The target was the regulatory protein RecX from a Gammaproteobacteria bacterium.

Target sequence: MAAKPDTKIRDCIMRILARREHGVSEVRQKLAQRGFDKDRADHIIALFQKEDLISDARFAAAYVRSRRQRGYGPRHIEQTLSSKHVQAEDVVVALESFSDWANLALQTRTRRFGEALPIDFKEKSKQMRFLQQRGFSHDHIRFAMAEND

Starting binder sequence: DDDDDDDEMFEEFMEQVAKRDDDPKVRAKAIQLNRALLDFVISQAERSGSNDSEKQAKETGLLKEIIQLRSELLQMLQ

Backbone model:
């Protein structure tokens, strides 16, 4: 006894998930944007969560990898995942799956500004602000700005 | 209607897989994933008959396979 609206919602979620992992909040938003009934959408989302077809934990892990590949630090990624209503427990697990954030900050600095360390204070401050905007912690930035012999 | 997040994350994933094409384990998983994605797209394009249960079960199985292969590839890329 499958209703036509529930079949359309199911097919829509299936297409969304086949492309990439999604958080629950993202799926809910995409269904609302397409005009599907909220109560019916929430019911089908719950079924997909029960079958582990939708997982905030897998979404968080995939998102962390995507953003670190683009030179973003853990503070930025945490803020974005929180704005997507991913629970703190899943965010922490995803961020802890990668341990080389300090070296990523160094790589991010050298990709933008070159390998040479800045000589004057004004340029040093500019590079530190860039890394802070990218979401790196103070310790990561200190590592990225340190002279290595 | 494209979602910018969908394009960005999908393109980055495909790039990461392509950078590892010389790894036979990564390449084998990528081939399996591409076959599952193709089968899924074909099934979605088929018109629903009077009994959609079999089509839905097939598509659910394909999605589970896609999710698993994607997770395995992401672990290999770490």

Nothing here was measured experimentally; the structures and the effects on binding are all computational predictions.

## Trial 1: E8->F

The complex with E8->F, in the binder's first helix, was predicted to be about as tight as with the starting design, our initial running best. The glutamate had formed salt bridges with target R67 and R70 and a backbone hydrogen bond to the latter. Phenylalanine gave these up but still lay against target R70, so nonpolar contact may have compensated. E8 stayed.

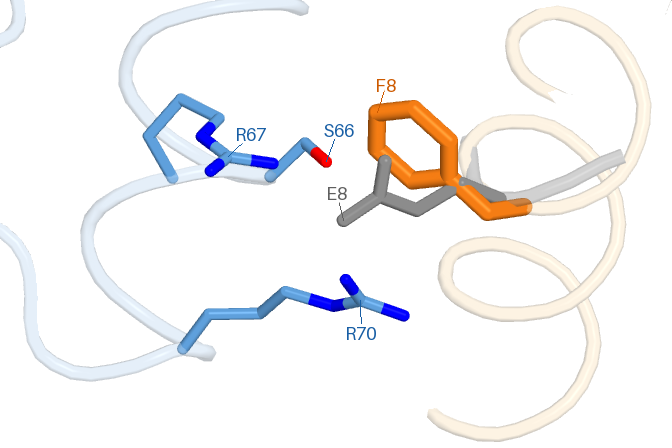
E8->F beside target S66, R67 and R70, with the old side chain gray, the new one orange and target residues blue. The close-ups each come from a single predicted structure, whose polar contacts are dashed; the text goes by what most predictions agree on, which may be fewer bonds.

## Trial 2: Q44->F and Q56->R

When Q44->F and Q56->R were introduced, the computed verdict was no change. In helix 2, phenylalanine traded the glutamine's hydrogen bond to target R15 for broader contact across target D11, M14 and R15. In helix 3, arginine gained a hydrogen bond to target T7 but put positive charge beside target R10. Binder K64 also lost its salt bridge to target E51. Gains and losses may have cancelled, and neither mutation was kept.

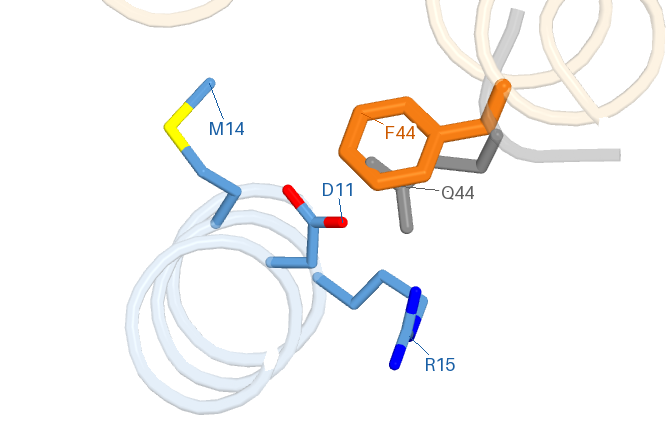
Q44->F with target D11, M14 and R15.

## Trial 3: E8->R and L74->I

Under E8->R and L74->I, predicted binding was essentially unaffected. Reversing the charge at binder position 8 removed its salt bridges and set one arginine against another, target R70, though the two stayed in contact. In helix 3, isoleucine rested on target R65 as leucine had. With both phenylalanine and arginine tolerated, the E8 salt bridges looked dispensable. The running best stood.

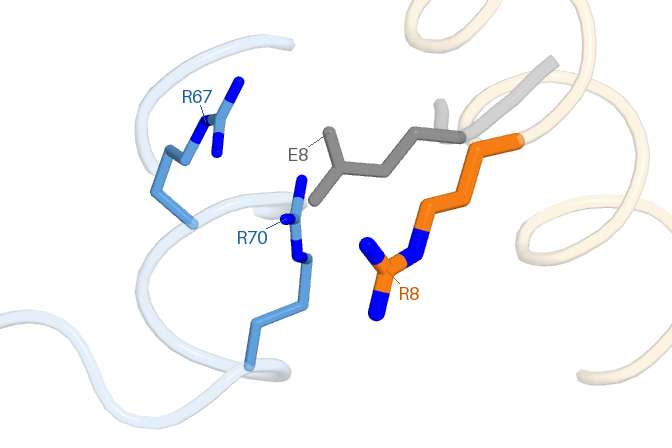
E8->R with target R67 and R70.

## Trial 4: D52->T and K64->L

The binder bearing D52->T and K64->L was expected to bind much like the running best. Loop position 52 made no lasting target contact either way. Leucine at 64, in helix 3, kept the lysine's contact with target L53 but could not pair with target E51. Binder R70 meanwhile exchanged its salt bridge to target E21 for a hydrogen bond to the backbone of target R19. Neither mutation went forward.

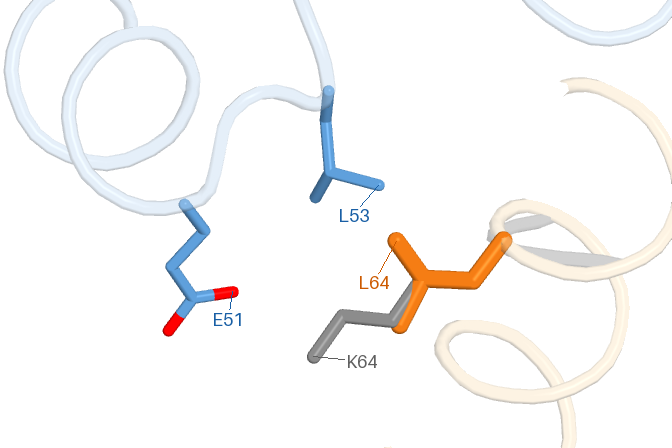
K64->L with target E51 and L53.

## Trial 5: K19->A

With K19->A introduced in helix 1, the prediction was again no change. Neither lysine nor alanine engaged the target consistently, so removing this positive charge apparently mattered little, even opposite an arginine-rich surface. K19 remained.

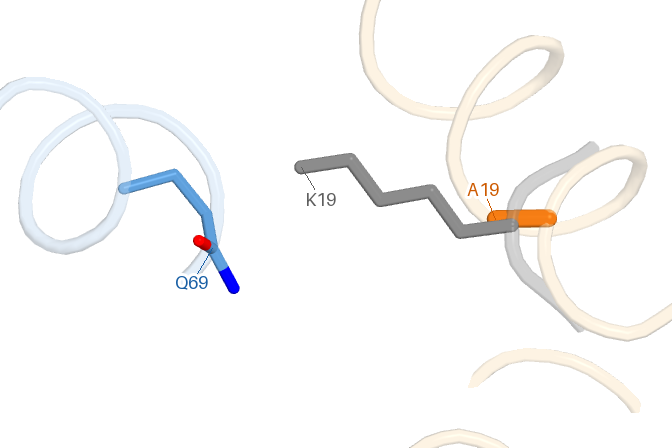
K19->A with target Q69.

## Trial 6: Q16->E

Under Q16->E, modelled binding was about the same. This helix 1 glutamine had hydrogen-bonded to target R65; glutamate made that a salt bridge and added a hydrogen bond to target Q69. The charges were complementary, but the cost of stripping water from them may have absorbed the benefit. The mutation was dropped.

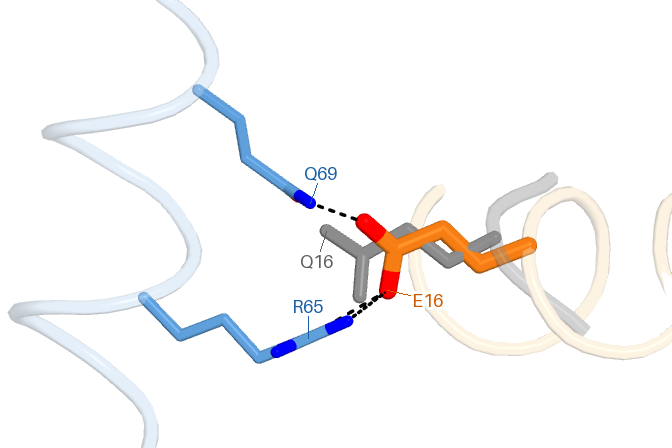
Q16->E with target R65 and Q69.

## Trial 7: D6->S and Q44->M

The complex with D6->S and Q44->M was predicted to be tighter than with the running best. In helix 1, D6 had formed salt bridges with target R20 and K30 and a hydrogen bond to target H22, whereas serine only grazed R20. Methionine at 44 gave up the hydrogen bond to target R15 and spread across target D11, M14 and R15. Binder M9 lost contact with target S66.

A flexible nonpolar chain plausibly suited target M14 and the aliphatic stem of R15. But phenylalanine had reached the same residues in a pair that brought no gain, and neither mutation here was tested alone, so I could not assign the credit. Both entered the new running best.

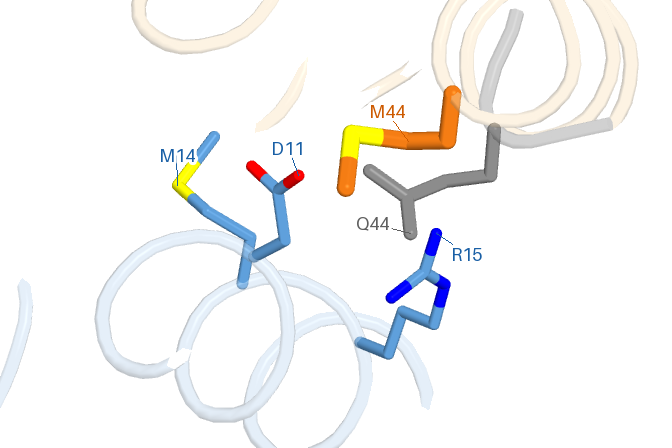
Q44->M with target D11, M14 and R15.

## Trial 8: D2->E

When D2->E was introduced, the computed verdict was no change. Neither acid held on to the target from this N-terminal loop, so the extra methylene had little to offer. Binder M44 slipped off target M14 without evident penalty. D2 stayed.

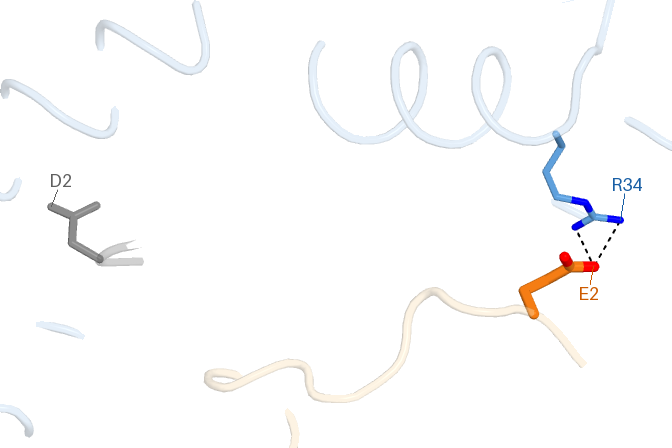
D2->E with target R34, the old binder laid onto the new pose.

## Trial 9: S6->A and L74->A

Under S6->A and L74->A, predicted binding was unaffected. Alanine at 6 brushed target R20 as serine had, suggesting that the hydroxyl contributed little. L74 had only light contact with target A62 and R65 in the running best, and alanine still sat against R65, so a large side chain seemed unnecessary there. Neither was adopted.

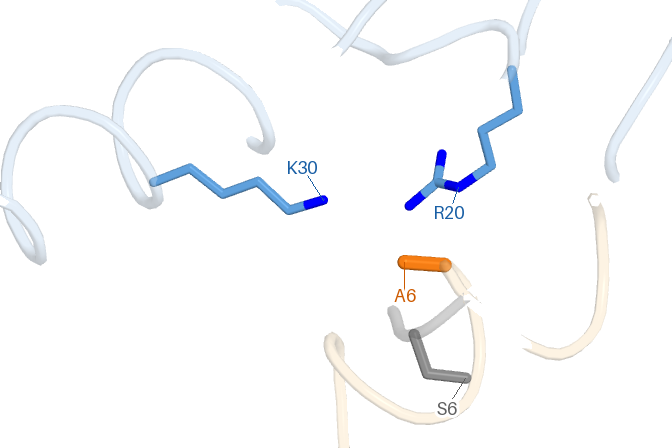
S6->A with target R20 and K30.

## Trial 10: D2->N and L63->M

The complex with D2->N and L63->M was modelled as no different from the running best. Asparagine at 2 just reached target K84. In helix 3, methionine covered the same hydrophobic patch as leucine, target M14, L17, A18 and L53, which probably accepted either chain. Binder F40 lost contact with target R15, and binder R70 its salt bridge to target E21. The running best was unchanged.

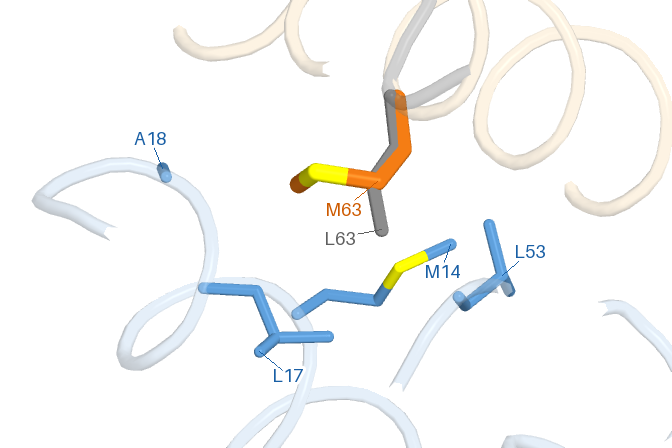
L63->M with target M14, L17, A18 and L53.

## Trial 11: D3->F and D5->G

With D3->F and D5->G introduced, no change in binding was predicted. Loop residue D3 had no stable partner in the running best, and phenylalanine merely skimmed target K84. Glycine in helix 1 removed the salt bridge from D5 to that lysine. Elsewhere, binder Q16 gained a hydrogen bond to target Q69 and binder M44 left target M14. The acidic N-terminus appeared to bear little load, and both mutations were set aside.

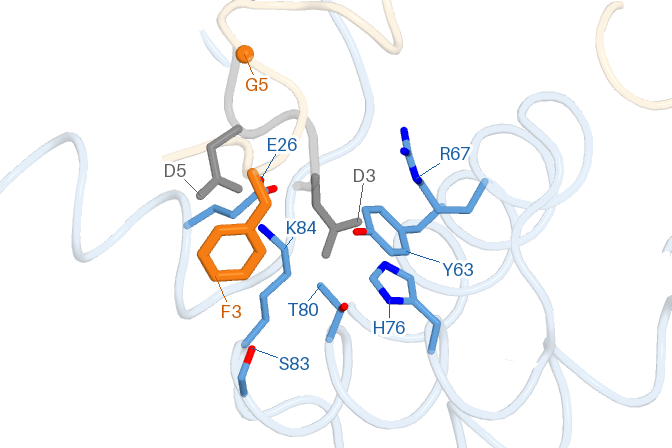
D3->F and D5->G with target E26, Y63, R67, H76, T80, S83 and K84.

## Trial 12: Q56->M

Under Q56->M, predicted binding was better. Like glutamine, methionine lay along target R10 and made a backbone hydrogen bond with it, so the local contacts alone did not explain the gain. My inference was that a slender nonpolar chain suited the arginine's aliphatic stem better than an amide did.

Other contacts shifted too. Binder R47 formed a salt bridge with target D11 while approaching the positive R10, binder Q16 hydrogen-bonded to target Q69, and binder M44 lost touch with target M14. This design became the running best.

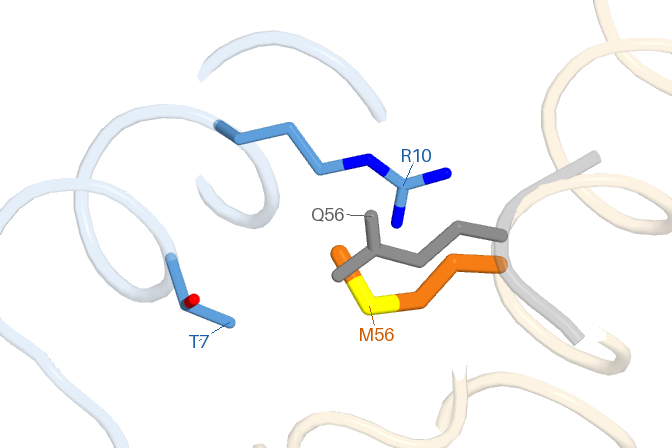
Q56->M with target T7 and R10.

## Trial 13: M76->V

The binder bearing M76->V was expected to bind about as tightly as the running best. This helix 3 position made no persistent target contact with either side chain. Binder E12 lost a salt bridge to target R67, with no apparent cost. M76 was retained.

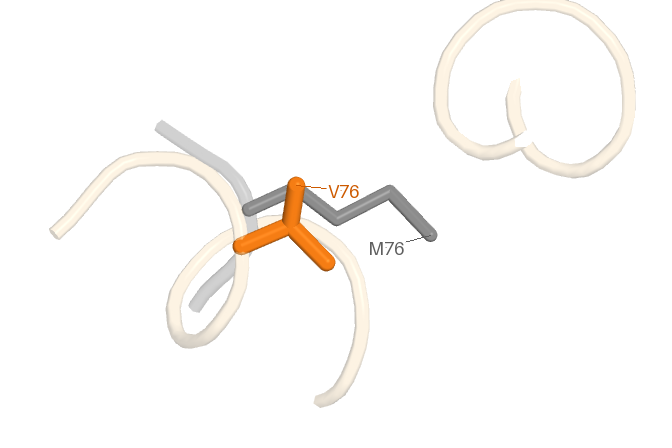
M76->V, with no target residue near enough to be drawn.

## Trial 14: E72->Q and Q78->D

When E72->Q and Q78->D were introduced, the computed verdict was no change. Position 72, in helix 3, stayed clear of the target. At the C-terminus, aspartate turned glancing contacts with target R65 and R68 into salt bridges, but neighboring binder L77 lost its backbone hydrogen bond to R65. A further salt bridge, from binder D7 to target R19, did not tip the balance. Neither mutation was kept.

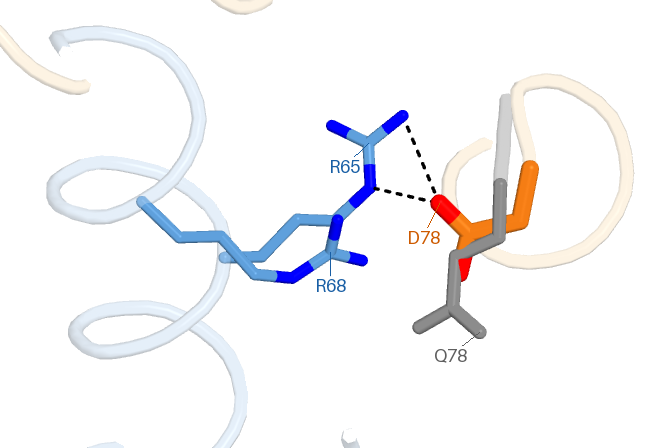
Q78->D with target R65 and R68.

## Trial 15: G49->W

Under G49->W, predicted binding was worse. The glycine, in the loop between helices 2 and 3, had lain lightly against target A3, T7 and D11, while tryptophan found no stable contact. Binder E8 and E12 lost their salt bridges to target R67, and binder L37 came off target A18. Such distant losses suggested that the bulky ring had disturbed the loop or shifted the binder's seating. G49 stayed.

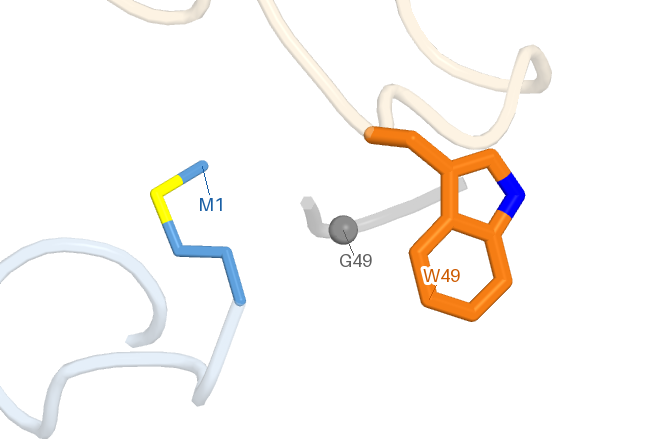
G49->W with target M1, the old binder laid onto the new pose.

## Trial 16: M56->W

The complex with M56->W was predicted to be looser than with the running best. Tryptophan kept methionine's interactions with target R10 and added contact with target T7. However, binder E12 lost its salt bridge to target R67, binder Q16 lost its hydrogen bond to target Q69, and binder R47 moved away from R10. Hydrophobicity alone was evidently insufficient; the rigid ring may have fitted less well than a flexible chain. M56 was kept.

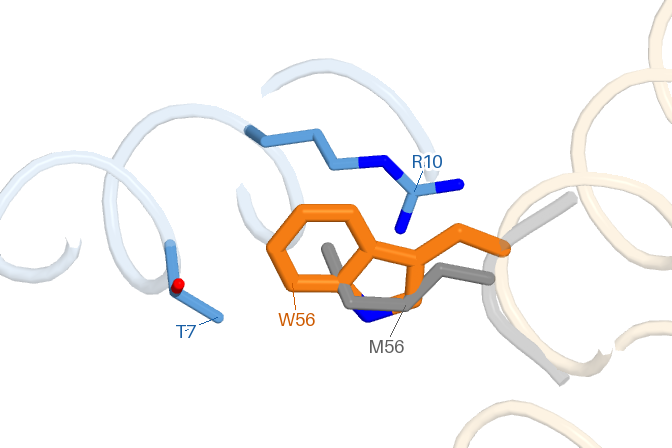
M56->W with target T7 and R10.

## Trial 17: Q78->D

With Q78->D introduced by itself, the prediction was no change. Aspartate again paired with target R65 and R68, and binder L77 again lost its backbone hydrogen bond to R65. This looked like an even trade at an exposed chain end, and Q78 remained.

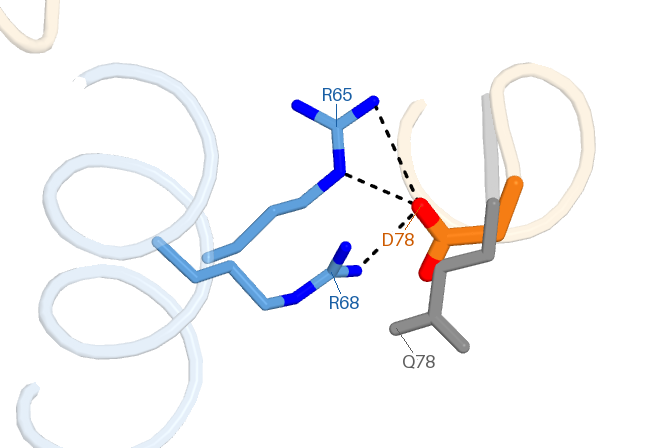
Q78->D with target R65 and R68.

## Trial 18: S71->T

Under S71->T, modelled binding was unaffected. The helix 3 serine had no regular partner, and threonine's extra methyl brought only slight contact with target E21 and R58. Binder E12 gained contact with target S66 but lost its salt bridge to target R67, and binder Q16 let go of target Q69. The mutation was not carried forward.

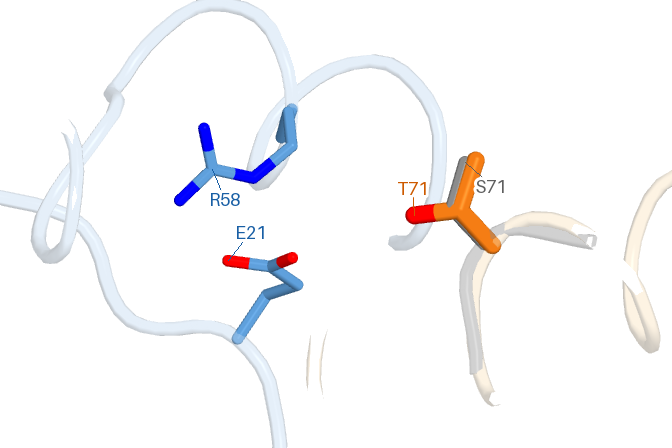
S71->T with target E21 and R58.

## What this target wants from a binder

The best design overall came from trial 12 and carried D6->S, Q44->M and Q56->M. Its interface was modelled with confidence, and it was predicted to bind better than the start.

Final binder sequence: DDDDDSDEMFEEFMEQVAKRDDDPKVRAKAIQLNRALLDFVISMAERSGSNDSEKMAKETGLLKEIIQLRSELLQMLQ

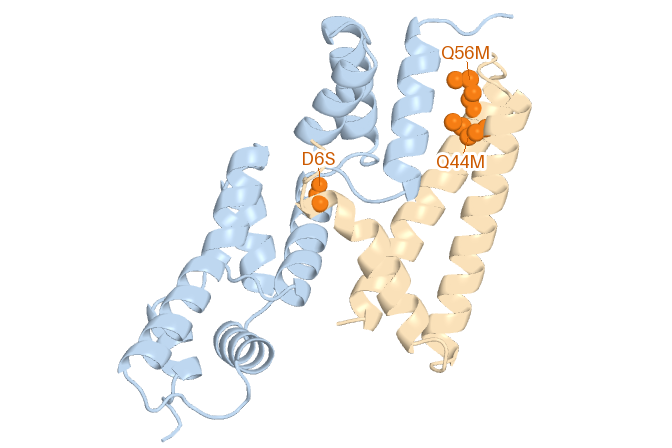
The final complex, with the target pale blue, the binder pale orange and side chains that differ from the start as orange spheres.

The predictions favor a nonpolar center, with binder L37, F40, L63 and I67 covering the surface around target M14, L17, A18 and L53. Of these, only position 63 was varied, and it tolerated methionine. Beside them, the predictions favor methionine at 56 against target R10 and, less certainly, methionine at 44 against target D11 and R15, which arrived together with serine at 6.

The models also place binder M9 against target R20, A62 and Y63, binder F10 against target R19, and binder R70 within hydrogen-bonding reach of the target backbone at L17 and A18, though none of these was mutated. Acidic or polar residues at binder positions 8, 12 and 16 complement the target's basic stretch from R65 to R70. Even so, adding salt bridges at 16 or 78 brought no predicted gain, and removing them at 5, 8 or 64 brought no predicted loss.

The predictions argue against tryptophan at 49 or 56, and give little reason to work on positions outside the interface, such as 19, 52, 72 and 76. They favor keeping the loop glycine at 49 and laying slim, flexible, nonpolar side chains along the target helix that bears R10 and R15.